A phenylalanine on a helix, with an aspartate one turn before it and an arginine one turn after, marked the site on the target, a bacterial orphan protein. The binder was a nanobody (VHH). All structures and binding effects described here came from computational prediction, and none was measured in a laboratory.

Target sequence: MNRKVRGSNFMVTSNFWNNEFPDGEYSKSADEMQYINRILSTVAAQDIPAEKRGQVADYILFSLRHETIESAFKDKLEYLLVQLQEFQAK

Starting nanobody: DVQLVESGGGLVQPGGSLRLSCAASGDFFSKAFMGWYRQAPGKQRELVATISRYGFIYYADSVKGRFTISRDNAKNTVYLQMNSLRPEDTAVYYCNAFRLLRGVPIDDYWGQGTLVTVSS

Computed backbone of the complex, before any changes:
């Protein structure tokens, strides 16, 4: 049962990352942010494509600062941000 | 330290447009969220728009479709294009920059503010 390592990454990888974190300028509605927060609460930093890690870190930081994260996901997204900072700090 | 220099405020009629600019130091600019906040007399400062290093943009609901934030990394400048201005947009507009530090975003910097008055 390795679907979440490779198969479920297939469901979350190219379509989600490119759709939700496109190159260039983009914005999100409240409904889109709720969707993104739910998905991000299920991934680890190494699951995020290297070229998207900066964008995901910026998204989480914005969401924490402006309190747009549902309380159920806040701890998980904070942990993810810390992991991403450690990758980038090297 | 970081310097933020705002310009472009003024008096404009309802329905008019203004473009605000904020120039920042180069080393800081490339690492920071840039943004605009505003404060009307007797009210709390509120978020208007922000733009991340990587292009993520957020707008307050009250300005969506009317205001556009952008950044020019070559000029270390962030802009706020304000169209279809209304009297309720009257406020002092502040440029803000903040950056991620390890664990907590604690570097916040603010400009002096530029007054925007929308009056018929």

Residues are numbered sequentially along each chain, not by an antibody scheme. In the starting design, the first baseline, CDR1 and CDR2 lay against target D58 and F62. CDR2 also followed the target loop around Y26, while CDR3 reached target L61, R65 and Q85.

## Trial 1: Y58E

The CDR2 edit Y58E was predicted to be harmful and was dropped. The tyrosine had rested against target M33 and F62, whereas the glutamate variant could not be placed reliably. A charge probably suited this nonpolar patch poorly.

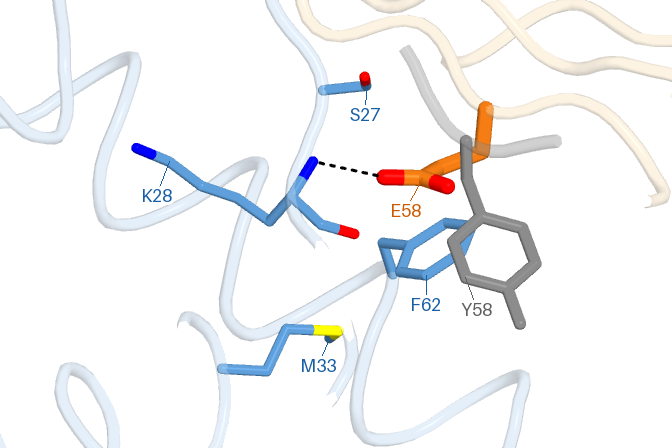
Y58E, with the old side chain gray, the new one orange, and target S27, K28, M33 and F62 blue. Only one of the repeated predictions is pictured each time, with dashes for its possible hydrogen bonds; the text counts only contacts that most of the models share.

## Trial 2: I57W

With I57W in CDR2, computed binding fell sharply, and the baseline stood. The isoleucine had touched target E25 and shared a backbone hydrogen bond with target Y26. No dependable binding mode emerged for tryptophan, whose bulk may have disturbed that pairing.

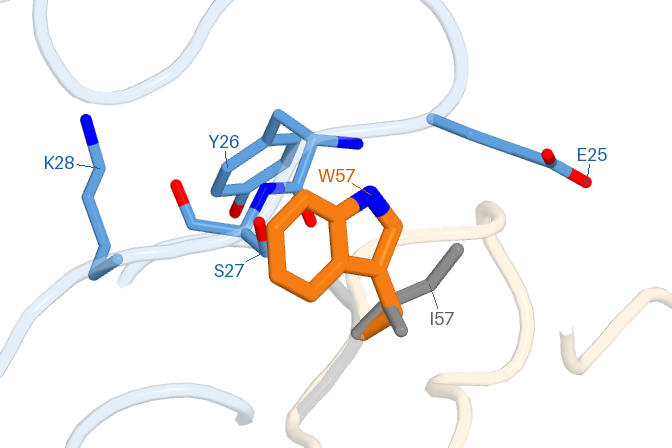
I57W, laid onto the earlier design's pose, beside target E25, Y26, S27 and K28.

## Trial 3: G55H and N96S

Together, G55H in CDR2 and N96S in CDR3 underperformed in silico and were discarded. The glycine had bonded to the backbone of target Y26, and the asparagine had only grazed target R65. The variant's placement was uncertain. Glycine's flexibility may have mattered, but neither edit was tested alone.

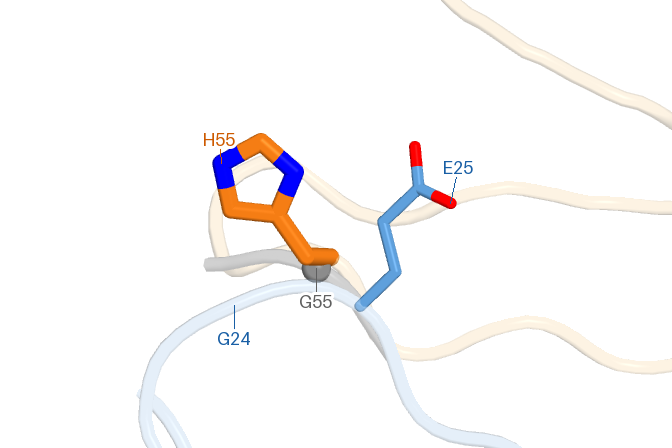
G55H near target G24 and E25.

## Trial 4: F56L and Y58F

The CDR2 pair F56L and Y58F outperformed the baseline in silico, and both were carried forward. Leucine kept the old ring's contacts with target Y26 and Y59, though not K28. Binder F58, lacking the hydroxyl, still met target M33 and F62. In CDR3, F98 gained contact with target H66, and I106 with target L61 and R65. The smaller nonpolar pair may have seated better, although the edits' contributions could not be separated.

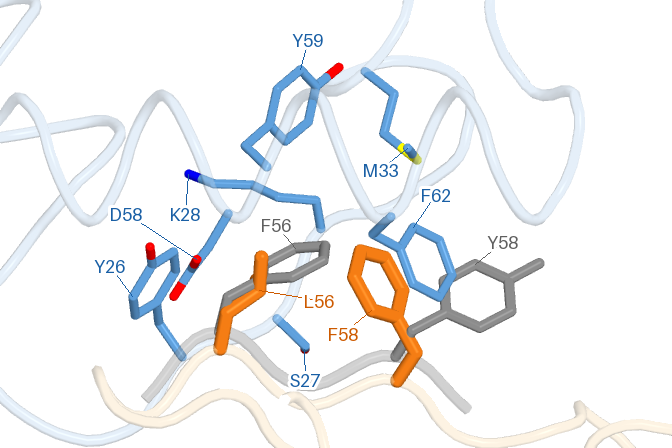
F56L and Y58F among target residues including Y26, M33, Y59 and F62.

## Trial 5: F58Y and G103Y

Computed binding went down when F58Y in CDR2 was combined with G103Y in CDR3, so neither was kept. The restored tyrosine touched target F62 but not M33. Binder G103 had made a backbone hydrogen bond to target Q85, while its replacement found no lasting partner. Binder Y37 also lost its bond to target H66. Either edit could have been responsible.

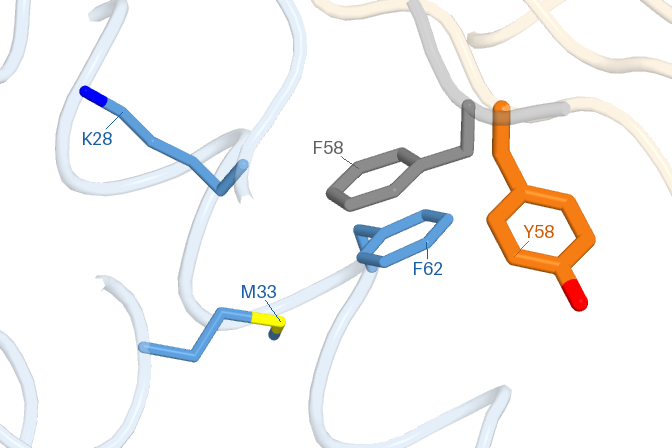
F58Y beside target K28, M33 and F62.

## Trial 6: Y54W

Y54W in CDR2 was predicted to be deleterious and was set aside. Tryptophan retained the tyrosine's contacts with target G54 and Q55 but not D58, which also lost its salt bridge to binder R53. The larger ring plausibly unsettled the arrangement around that aspartate.

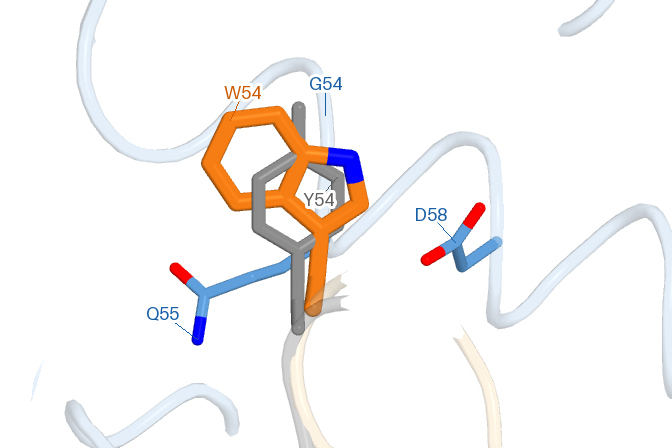
Y54W with target G54, Q55 and D58.

## Trial 7: L100F

Computed binding went up with L100F in CDR3, which joined the baseline. Leucine had touched target L61, L81 and Q85, while phenylalanine touched only L61. Elsewhere, binder T50 gained a hydrogen bond to target H66 as binder Y37 lost its own, and binder S52 met target F62. The benefit may have come from this wider rearrangement, since the local contacts did not explain it.

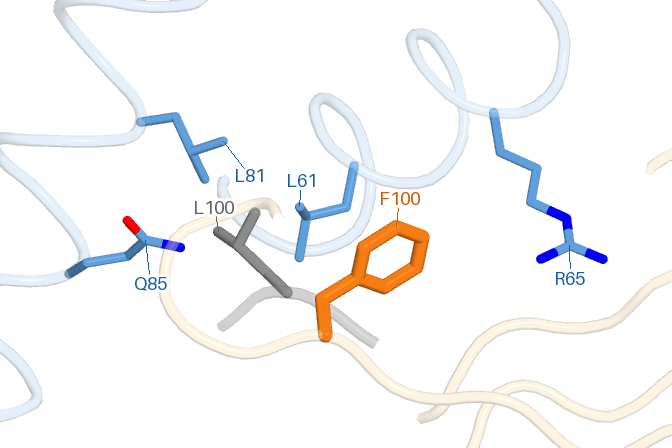
L100F near target L61, R65, L81 and Q85.

## Trial 8: T50M and R53N

The CDR2 edits T50M and R53N underperformed badly in silico and were dropped. Methionine stayed against target F62 but gave up the threonine's hydrogen bond to target H66. Asparagine merely brushed target D58, where arginine had formed a salt bridge. Either polar loss could have contributed.

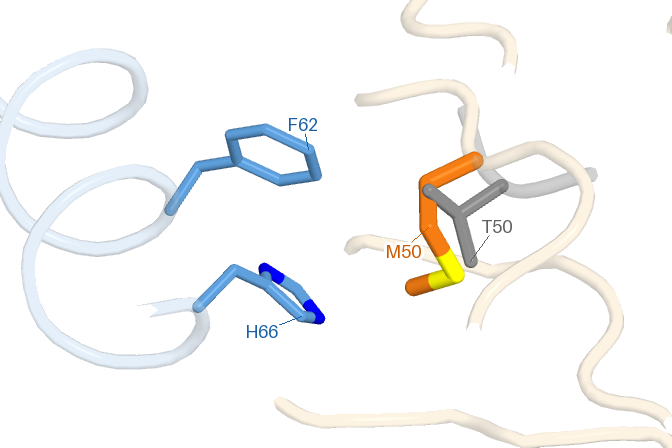
T50M beside target F62 and H66.

## Trial 9: S52N and F98W

Pairing S52N in CDR2 with F98W in CDR3 was predicted to be very harmful, leaving the baseline unchanged. Serine had nestled against target D58 and F62, but asparagine scarcely reached D58. Tryptophan added target L61 and F62 to the existing R65 contact, while binder Y37 and T50 lost their hydrogen bonds to target R65 and H66, respectively. One or both larger side chains may have crowded the interface.

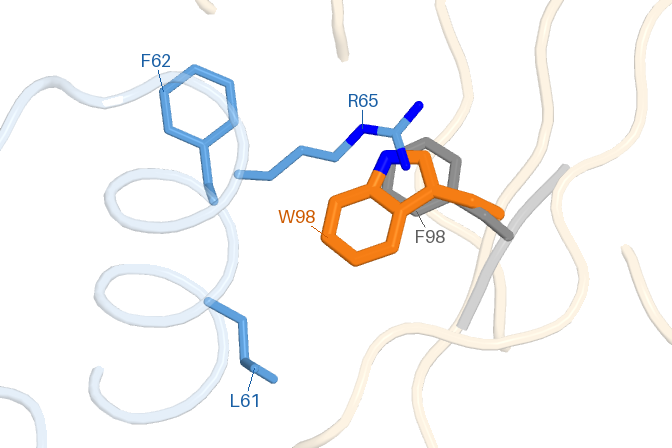
F98W with target L61, F62 and R65.

## Trial 10: F98P

F98P in CDR3 sent computed binding steeply down and was rejected. Proline touched target R65 as phenylalanine had, but binder T50 parted from target H66, and binder S52 from target F62. Proline's constrained backbone may have reshaped the loop and shifted the nanobody.

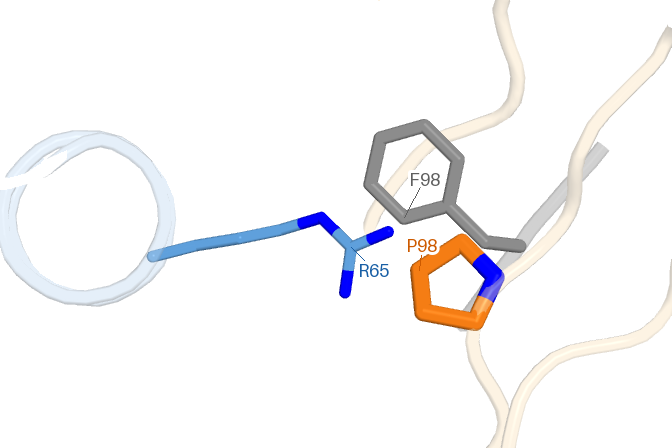
F98P next to target R65.

## Trial 11: Y54N

The CDR2 edit Y54N was predicted to be strongly deleterious and was not retained. Tyrosine had covered target G54, Q55 and D58. Asparagine hydrogen-bonded to D58 but lay against Q55 alone. Taken with Y54W, this suggested a preference for a ring of tyrosine's size.

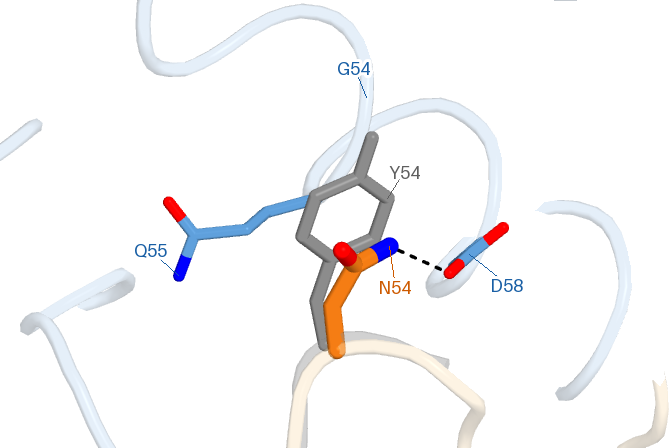
Y54N beside target G54, Q55 and D58.

## Trial 12: L56I

L56I in CDR2 underperformed in silico, so leucine stayed. Isoleucine preserved the contacts with target Y26, Y59 and F62 and added target D58, which left the decline unexplained. Branching nearer the backbone may have fitted less well.

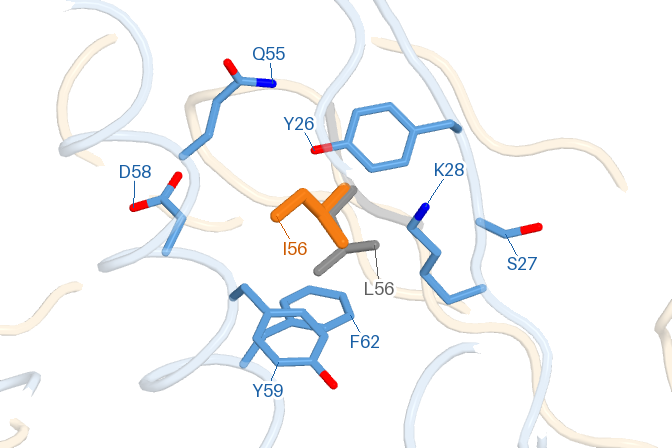
L56I among target residues including Y26, D58, Y59 and F62.

## Trial 13: F33R and I57E

Computed binding dropped far with F33R in CDR1 and I57E in CDR2, and both were discarded. The phenylalanine had spanned target D58, L61 and F62, and the isoleucine had lain along target Y26 and S27. The variant had no reliable placement. Burying either new charge could have been costly.

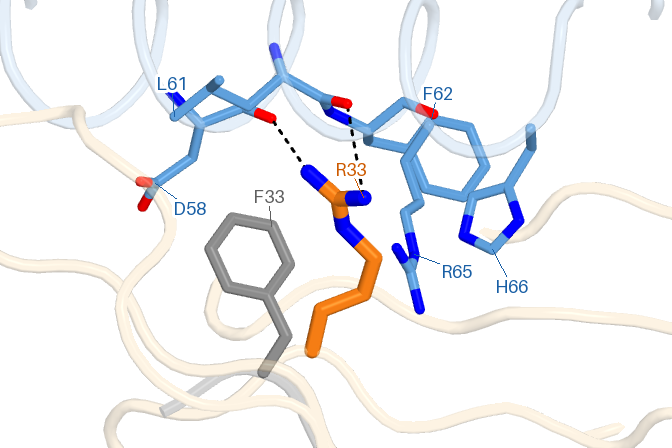
F33R near target D58, L61, F62, R65 and H66.

## Trial 14: F33M

F33M in CDR1 was predicted to be harmful and was not adopted. Of the ring's contacts with target D58, L61 and F62, methionine kept only the last. A flexible chain apparently covered this helix face less well than a flat ring.

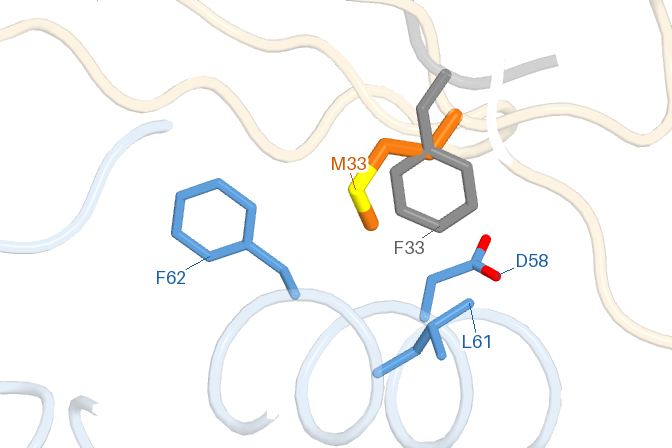
F33M with target D58, L61 and F62.

## Trial 15: I57T

I57T in CDR2 was predicted to be beneficial and entered the baseline. Threonine maintained the backbone hydrogen bond with target Y26 but shed the isoleucine's packing against Y26 and S27, while binder L56 picked up target S27. A small, polar, beta-branched residue may have supported the backbone pairing with less bulk.

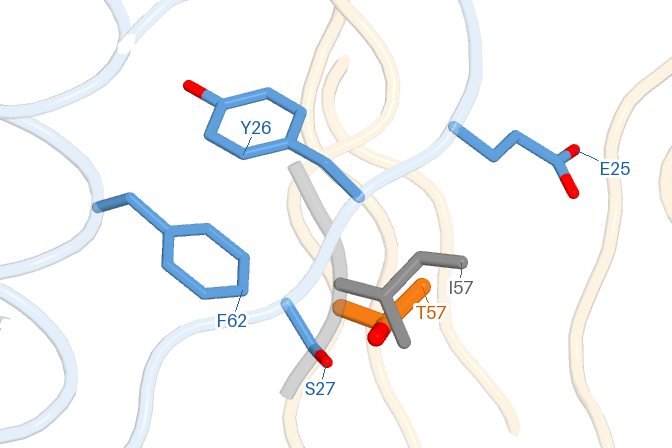
I57T beside target E25, Y26, S27 and F62.

## Trial 16: F58E

The CDR2 edit F58E greatly underperformed in silico and was dropped. Phenylalanine had contacted target F62 and H66. Glutamate reached only F62, and binder Y37 lost its hydrogen bond to target R65. As in trial 1, a carboxylate seemed ill suited to this aromatic surface.

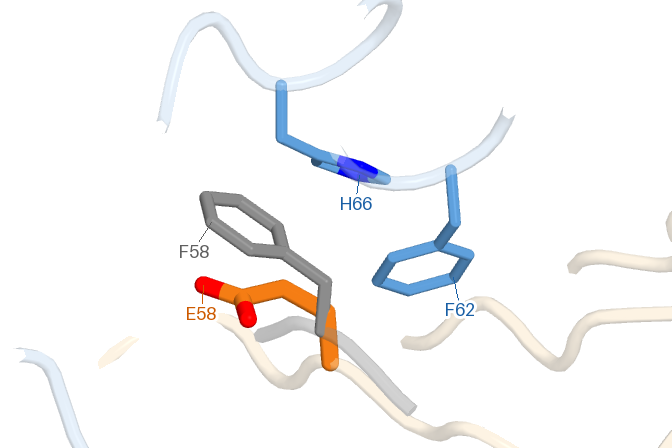
F58E next to target F62 and H66.

## Trial 17: S52G

With S52G in CDR2, computed binding went down sharply, and serine was retained. Serine had hydrogen-bonded to target D58 and rested on target F62, whereas glycine hardly met either. Considered alongside S52N, this suggested a tight space suited to a small hydroxyl side chain.

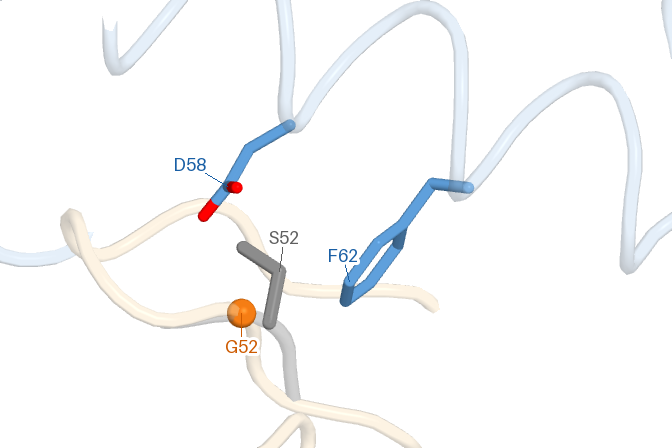
S52G with target D58 and F62.

## The resulting design

The best design came from trial 15 and carried F56L, I57T, Y58F and L100F. It far outperformed the start in silico, and its interface was predicted with confidence.

Final sequence: DVQLVESGGGLVQPGGSLRLSCAASGDFFSKAFMGWYRQAPGKQRELVATISRYGLTFYADSVKGRFTISRDNAKNTVYLQMNSLRPEDTAVYYCNAFRFLRGVPIDDYWGQGTLVTVSS

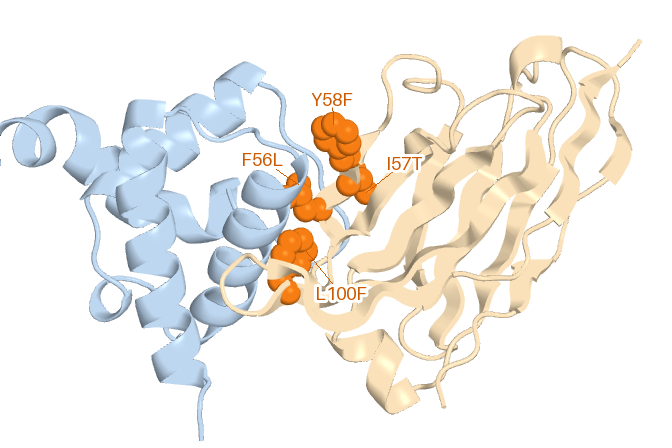
The final complex, with the target pale blue, the binder pale orange and side chains that differ from the start as orange spheres.

The predictions favored a binder that covered the target's nonpolar surface around L61 and F62, using phenylalanines at binder positions 33, 58 and 100 and leucine at 56. Target D58 was best served by a small hydroxyl at binder 52, a tyrosine at 54 and probably the arginine at 53. Binder T50 hydrogen-bonded to target H66, while binder Y37 and F98 met target R65. Backbone bonds held target Y26, with glycine retained at binder 55 and threonine preferred at 57.

On the binder, the predictions disfavored glutamate at 58, tryptophan at 54 or 57, asparagine at 54, methionine at 33, isoleucine at 56, glycine at 52 and proline at 98. More broadly, they argued against putting charge on the nonpolar patch or loosening the contacts around target D58.